# A nanobody against a NinX family phage protein

The target is a NinX family phage protein from Pseudomonadota.

Target sequence: MKVSELEGTLLDYWVARAEGLTKKGRWWCRDGAEWCTVEHFNPSARWEVGGPILERSLISVLYGPVDSIEAPGYWTGFIRPSDDIGFDASTPLVAGMRARVASWFGEEVPDTAD

Starting nanobody, numbered sequentially along the chain: QVQLQESGGGLVQAGGSLRLSCAAAGRTFSGNGMGWFRQAPGKEREFVGTMIGGGGDTYYADSVKGRFIISRDNAKNTVYLQMNSLKPEDTAVYYCAARGYSRELGEPAYYWGQGTQVTVSS

Predicted complex (target, then binder):
């Protein structure tokens, strides 16, 4: 599955994997200990969860270009400051989280969330 | 950097169809926005349509809406412009453009292909 197509809970799953978390039942675990529940780890939808990840991973998120007359503006997440292209999305968190996942796994992840 | 190559242009009769291709070289850009622009002789370059990266949402200029369809084949790093019900007014050089970031300008900007000629005869 292309990272550029990840959204919702599937995107959040792969973000957790990129952050070094392992899933045990309803928990994301860090170093074997229960860290937070799966339902409360939603970095692509909540700034409180996703913002620290962007900051720690040094991911840039930009809006534009806006001079494309008939196209709506959108967000792009960049893995590195030197990148010319990145991961588009309609929200800054989805764009940034796609870039975060790609920074660790590349442009594709397994079709199954394992 | 991203390099774009258009193909598929040519001469076609009014009412006909033509499919343009834009292949990206040197880099995978499945998450990237892609657009099509055109320029007729003596006119400014005008927007034709765009596909937002990732989800594949498309937006079109009113003059082509319902007649032109943008699609993407990520396995081939290729974007297509299917042009149906062509009119003489569609005669132009068609450019594909990838949405990217310009370090020189410090802002998002387009990378342009070389263009392909489409001529629609009446």
């Amino acid at each position: 599955m292309k990272v550029s197509e990840l959204e919702g809970t599937l995107l959040d799953y792969w973000v957790a994997r990129a952050e070094g978390l392992t899933k045990k039942g309803r928990w994301w675990c860090r170093d074997g200990a229960e860290w937070c529940t799966v339902e409360h780890f939603n970095p692509s939808a909540r700034w409180e969860v996703g913002g620290p990840i962007l900051e720690r991973s040094l991911i840039s998120v930009l809006y534009g270009p806006v001079d494309s007359i008939e196209a709506p503006g959108y967000w792009t997440g960049f893995i590195r400051p030197s990148d010319d292209i990145g991961f588009d999305a309609s929200t800054p968190l989805v764009a940034g989280m796609r870039a975060r996942v790609a920074s660790w796994f590349g442009e594709e992840v397994p079709d199954t969330a394992d | 950097q991203v390099q774009l190559q258009e193909s598929g242009g040519g001469l076609v009769q009014a009412g006909g169809s033509l499919r343009l291709s834009c292949a990206a070289a040197g880099r995978t850009f499945s998450g990237n926005g892609m657009g099509w622009f055109r320029q007729a002789p003596g006119k400014e370059r005008e927007f034709v349509g765009t596909m937002i990266g990732g989800g594949g949402d498309t937006y079109y200029a009113d003059s082509v809406k319902g007649r032109f369809i943008i699609s993407r084949d990520n396995a081939k790093n290729t974007v297509y412009l299917q042009m149906n019900s062509l009119k003489p007014e569609d005669t132009a050089v068609y450019y594909c453009a990838a949405r990217g970031y310009s370090r020189e300008l410090g802002e998002p900007a387009y990378y342009w292909g070389q263009g392909t000629q489409v001529t629609v005869s009446s």

The structures and binding effects described here, however plausible, are computed rather than measured.

## 1. Binder Gly31 and Arg103

Methionine in place of Gly31, with aspartate in place of Arg103 — predicted call: worse. In the starting design, CDR1 Gly31 hydrogen-bonds to target Asp88, backbone to backbone, and CDR3 Arg103 forms a salt bridge with target Asp84. The mutant cannot be placed reliably, so crowding and charge repulsion are only possible explanations.

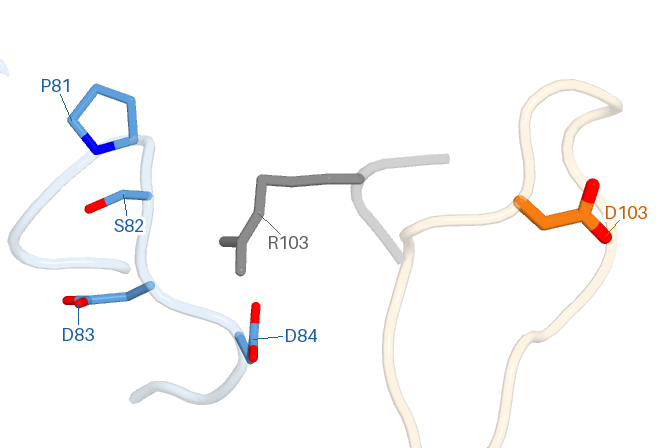
Aspartate (orange) in place of Arg103 (gray), overlaid on the earlier pose, with target Pro81, Ser82, Asp83 and Asp84 in blue. The close-ups each come from a single predicted structure, whose polar contacts are dashed; the discussion ignores those that don't recur across predictions.

## 2. Binder Thr28 and Arg99

Put simply, glutamate in place of Thr28 and valine in place of Arg99 are predicted to make this binder stick less tightly. CDR1 Thr28 touches target Glu107, while CDR3 Arg99 lies against target Gly64, Pro65 and Tyr74. No dependable pose emerges, but valine plausibly lacks arginine's reach, and its side chain cannot hydrogen-bond.

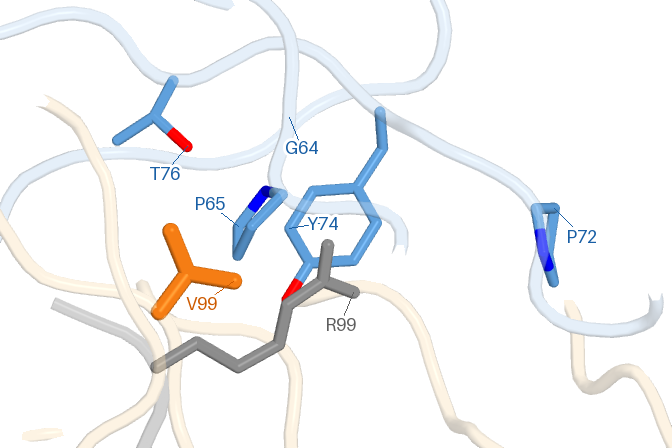
Valine in place of Arg99, near target Gly64, Pro65 and Tyr74.

## 3. Binder Arg27 and Gly54

Predicted outcome of tryptophan in place of Arg27 and threonine in place of Gly54: a less stable complex. CDR1 Arg27 rests on target Ile85, and CDR2 Gly54 grazes target Ser4, Glu5 and Arg98. Both swaps add bulk, but the mutant's placement is too uncertain to reveal a cause.

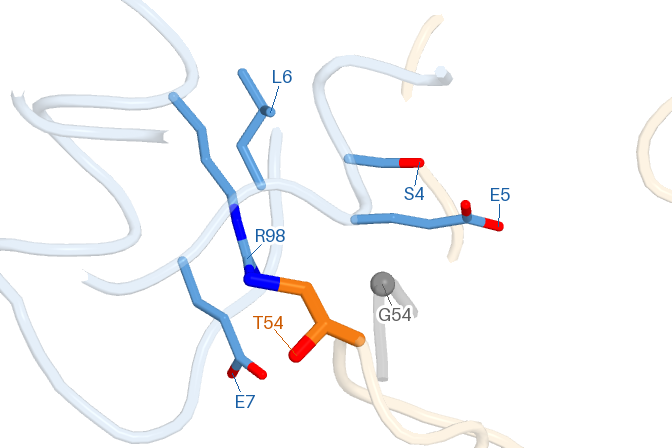
Threonine in place of Gly54, near target Ser4, Glu5 and Arg98.

## 4. Binder Thr28 and Tyr101

The mutant with proline in place of Thr28 and phenylalanine in place of Tyr101 is predicted to bind about as well. Position 28 shifts from target Glu107 to Ile85. CDR3 Phe101 keeps the contacts with target Leu62 and Phe78 and the backbone bond to Asp84, suggesting that the hydroxyl is dispensable. Binder Arg103 loses its salt bridge at no evident net cost. The starting design remains the running best.

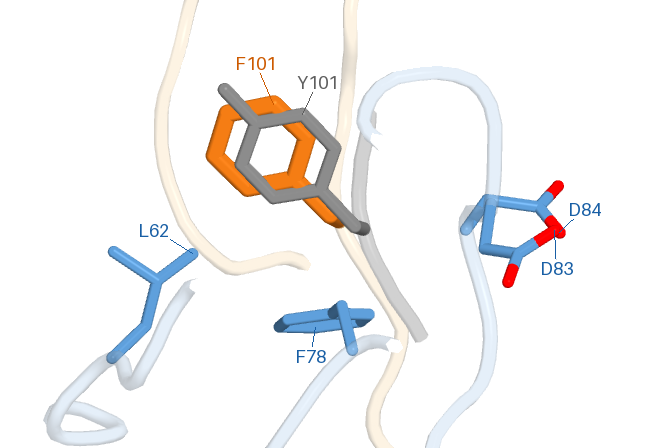
Phenylalanine in place of Tyr101, near target Leu62, Phe78 and Asp84.

## 5. Binder Asn32

Tyrosine in place of Asn32 — predicted call: worse. This CDR1 asparagine sits against target Ile85. A large ring may not fit there, although the mutant yields no trustworthy pose to confirm it.

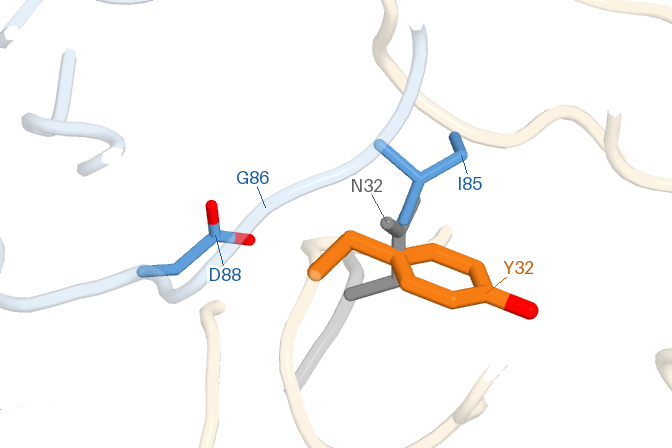
Tyrosine in place of Asn32, near target Ile85, Gly86 and Asp88.

## 6. Binder Gly100 and Tyr110

Put simply, glutamate in place of Gly100 and phenylalanine in place of Tyr110 are expected to loosen binding. Within CDR3, Gly100 skims target Asp84 and Ile85, and Tyr110 meets target Pro65 and Ser68. The new contacts are unresolved, though a carboxylate near target Asp84 could be repelled.

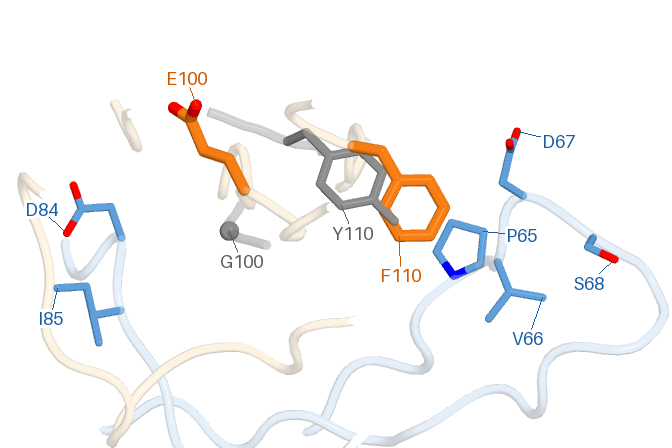
Phenylalanine in place of Tyr110 and glutamate in place of Gly100, near target Pro65, Ser68 and Asp84.

## 7. Binder Pro108

Predicted outcome of phenylalanine in place of Pro108: a far more stable complex. The CDR3 proline touches only target Pro65, whereas phenylalanine spreads across target Leu62, Gly64, Val66 and Thr76. Its broad ring probably shields this largely nonpolar patch from water.

Elsewhere, binder Phe37 gains contact with target Ile69, and binder Gly54 and Asp57 hydrogen-bond to target Ser4 and Ser90, respectively. Binder Arg103 gives up its salt bridge. This mutant becomes the running best.

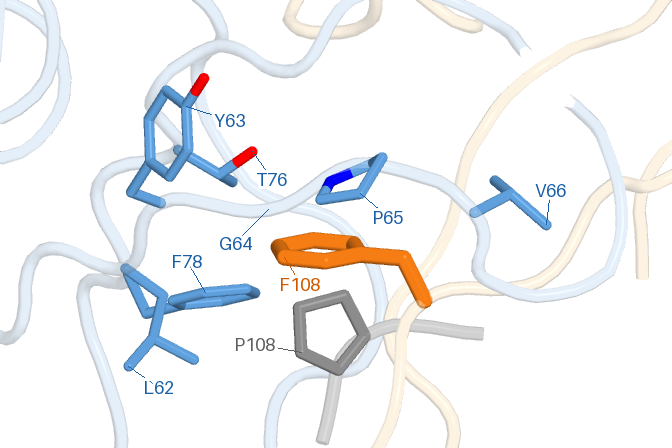
Phenylalanine in place of Pro108, near target Leu62, Gly64, Val66 and Thr76.

## 8. Binder Phe108 and Tyr110

The mutant with isoleucine in place of Phe108 and phenylalanine in place of Tyr110 is predicted to bind far worse. In the running best, Tyr110 lies against target Val66 and Ile69. Branched isoleucine may cover the neighbouring patch less well than a flat ring, but with two swaps and no reliable pose, the cause stays open.

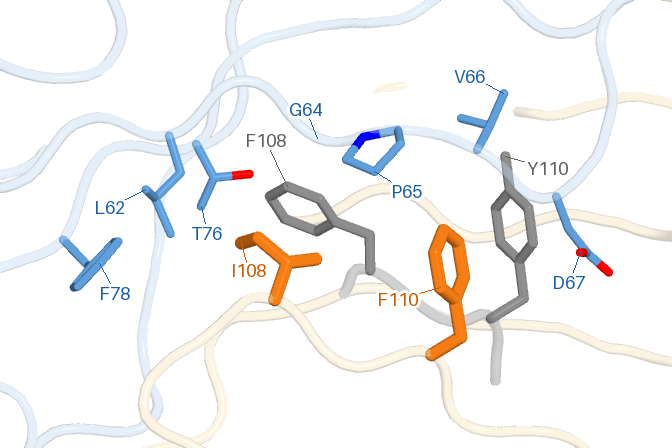
Isoleucine in place of Phe108 and phenylalanine in place of Tyr110, near target Leu62, Val66 and Thr76.

## 9. Binder Phe108 and Tyr110

Leucine in place of Phe108, with methionine in place of Tyr110 — predicted call: far worse. Leu108 retains only target Leu62, and Met110 leaves target Val66 and Ile69 to brush Asp67. Hydrophobic character alone seems insufficient, and ring shape probably matters at one or both positions.

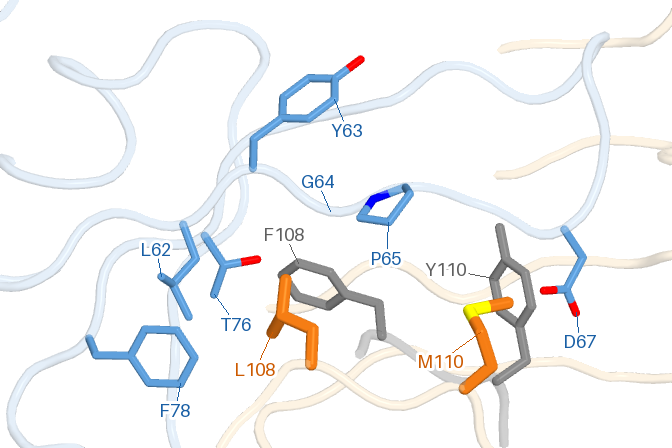
Leucine in place of Phe108 and methionine in place of Tyr110, near target Leu62, Gly64 and Asp67.

## 10. Binder Thr28 and Ala109

Put simply, tyrosines in place of Thr28 and Ala109 are predicted to make this binder stick more tightly. Both old residues make only glancing contact in the running best. Now Tyr28 rests on target Ile85, and CDR3 Tyr109 hydrogen-bonds to target Asp84. Binder Phe108 also reaches target Tyr63. The longer side chains appear to bridge gaps, though neither swap can be credited alone. Both are carried forward in the new running best.

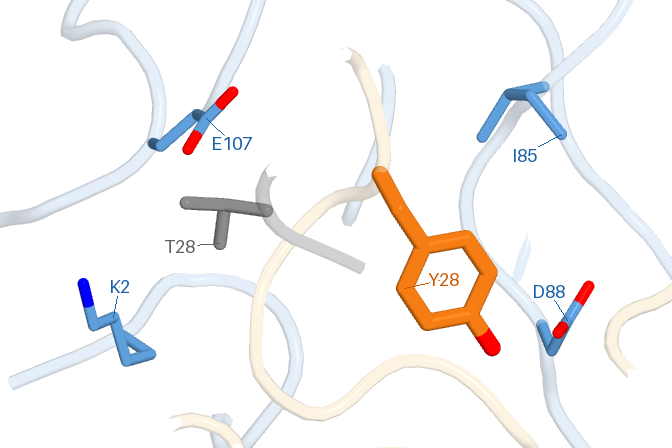
Tyrosine in place of Thr28, near target Ile85 and Glu107.

## 11. Binder Gly33

Predicted outcome of histidine in place of Gly33: a destabilized complex. The CDR1 glycine hardly meets target Asp88, while histidine touches and hydrogen-bonds to both target Tyr74 and Asp88. These local gains do not explain the result. The cost may lie in the framework, where binder Phe37 and Phe47 trade target Ile69, Ala71 and Pro72 for other partners.

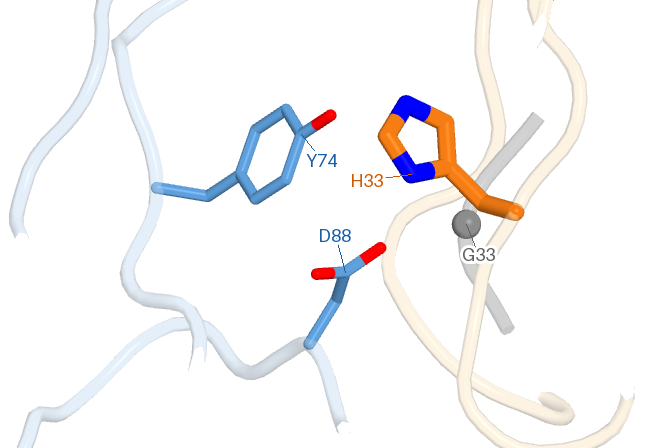
Histidine in place of Gly33, near target Tyr74 and Asp88.

## 12. Binder Tyr109 and Tyr110

The mutant with serine in place of Tyr109 and phenylalanine in place of Tyr110 is predicted to bind worse. Serine loses the hydrogen bond to target Asp84, presumably being too short. Phe110 keeps target Val66 but exchanges nonpolar Ile69 for charged Asp67, a less natural partner. Either swap could be responsible.

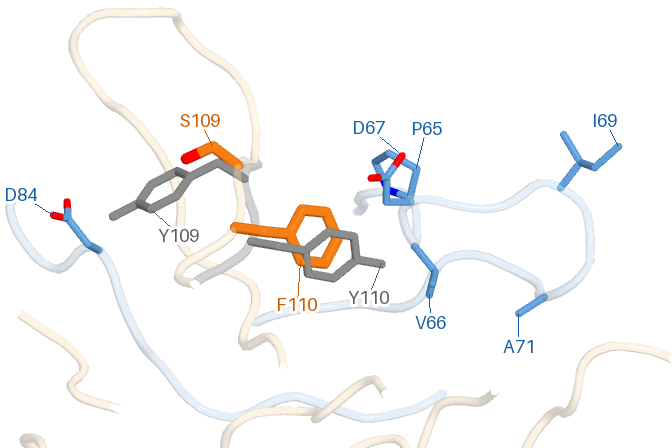
Serine in place of Tyr109 and phenylalanine in place of Tyr110, near target Val66, Asp67, Ile69 and Asp84.

## 13. Binder Arg27 and Tyr28

Glycine in place of Arg27, with aspartate in place of Tyr28 — predicted call: about the same. Glycine forfeits a salt bridge with target Asp83. Asp28 leaves target Ile85 and pairs with target Lys2, although it also approaches like-charged Glu107. Binder Tyr109 and Tyr111 lose their hydrogen bonds to target Asp84, while CDR1 gains others that may compensate. The running best is unchanged.

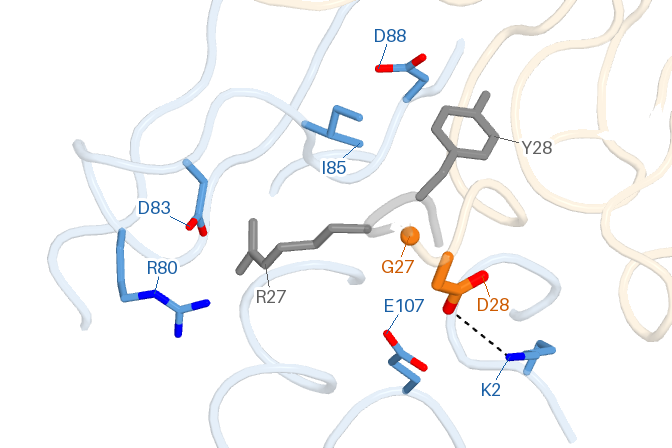
Glycine in place of Arg27 and aspartate in place of Tyr28, near target Lys2, Asp83, Ile85 and Glu107.

## 14. Binder Tyr109 and Tyr111

Put simply, histidine in place of Tyr109 and proline in place of Tyr111 are expected to weaken the binder's hold. Both CDR3 tyrosines hydrogen-bond to target Asp84, and Tyr111 also leans on target Ile85. Neither replacement keeps a lasting contact, and proline may also distort the loop.

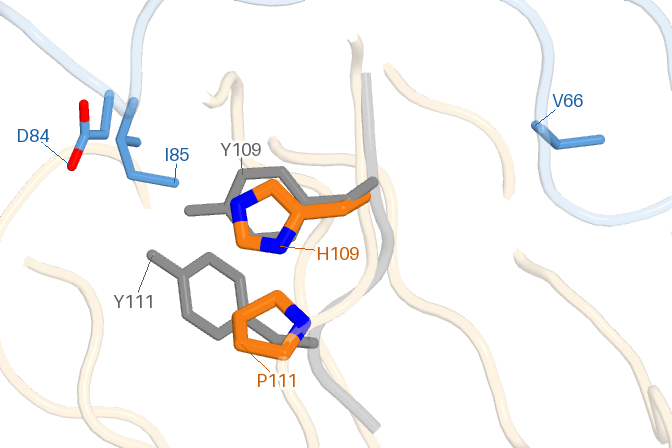
Histidine in place of Tyr109 and proline in place of Tyr111, near target Asp84 and Ile85.

## 15. Binder Ser30

Predicted outcome of glycine in place of Ser30: essentially unchanged stability. The CDR1 serine only grazes target Lys2 and Ser4, whereas glycine's backbone hydrogen-bonds to target Ser4 and Glu107. Added flexibility may offset these bonds. The swap is not kept.

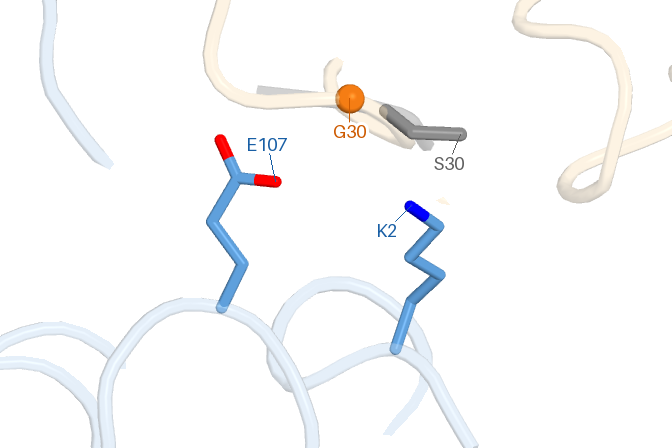
Glycine in place of Ser30, near target Lys2 and Glu107.

## 16. Binder Asp57 and Tyr110

The mutant with leucine in place of Asp57 and valine in place of Tyr110 is predicted to bind far worse. In CDR2, leucine cannot reproduce aspartate's hydrogen bond to target Ser90. Valine, probably too short, loses target Val66 and Ile69. The polar and nonpolar losses cannot be weighed separately.

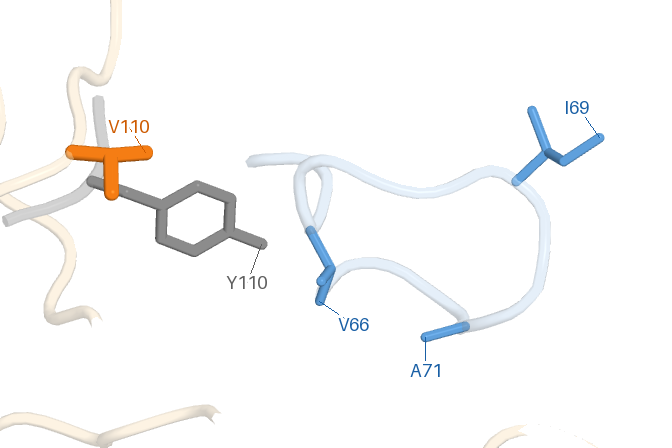
Valine in place of Tyr110, near target Val66, Ile69 and Ala71.

## 17. Binder Glu107 and Phe108

Lysine in place of Glu107, with leucine in place of Phe108 — predicted call: far worse. Lysine removes a CDR3 negative charge close to target Asp67 but forms no salt bridge. Leucine keeps target Leu62, Gly64 and Val66 while losing Tyr63 and Thr76. The missing ring is the likelier cause, since every mutant that replaces it fares far worse, though always alongside another swap.

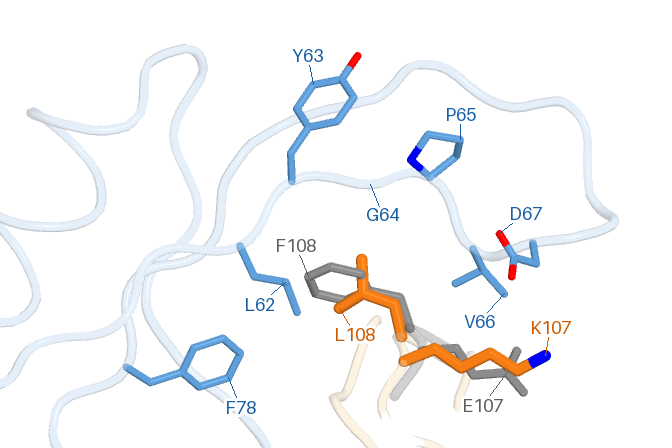
Lysine in place of Glu107 and leucine in place of Phe108, near target Leu62, Tyr63, Val66 and Asp67.

## What the predictions favor

The overall best is mutant 10, with phenylalanine in place of Pro108 and tyrosines in place of Thr28 and Ala109. It is predicted to bind far better than the starting design, and its interface is modelled with moderate confidence.

Final sequence: QVQLQESGGGLVQAGGSLRLSCAAAGRYFSGNGMGWFRQAPGKEREFVGTMIGGGGDTYYADSVKGRFIISRDNAKNTVYLQMNSLKPEDTAVYYCAARGYSRELGEFYYYWGQGTQVTVSS

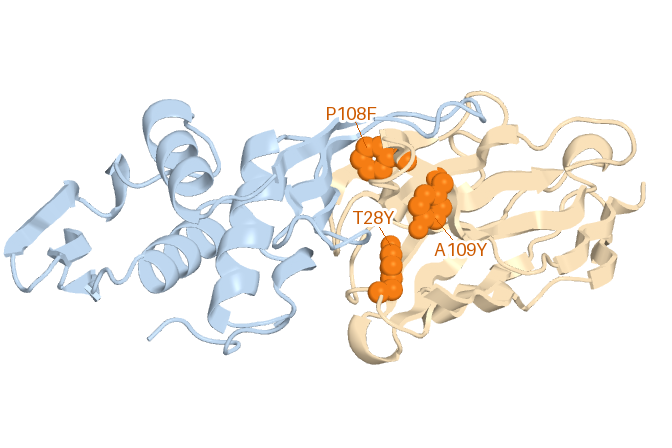
The final complex, with the target pale blue, the binder pale orange and the side chains changed from the start as orange spheres.

Above all, the predictions favor phenylalanine at binder position 108, covering target Leu62, Tyr63, Gly64, Val66 and Thr76. Around it they favor an aromatic CDR3: tyrosine or phenylalanine at 101 against target Leu62 and Phe78, Tyr110 against target Val66 and Ile69, and Tyr109 and Tyr111 beside target Asp84. They also support keeping binder Arg99, which ends up salt-bridged to target Asp88, and binder Asp57, bonded to target Ser90, although this surrounding evidence comes from paired swaps.

Binder positions 27, 28 and 30 tolerate some variation. The predictions disfavor bulky rings at 32 and 33, and aliphatic replacements for the rings at 108 and 110. Extra hydrogen bonds alone do not ensure tighter predicted binding.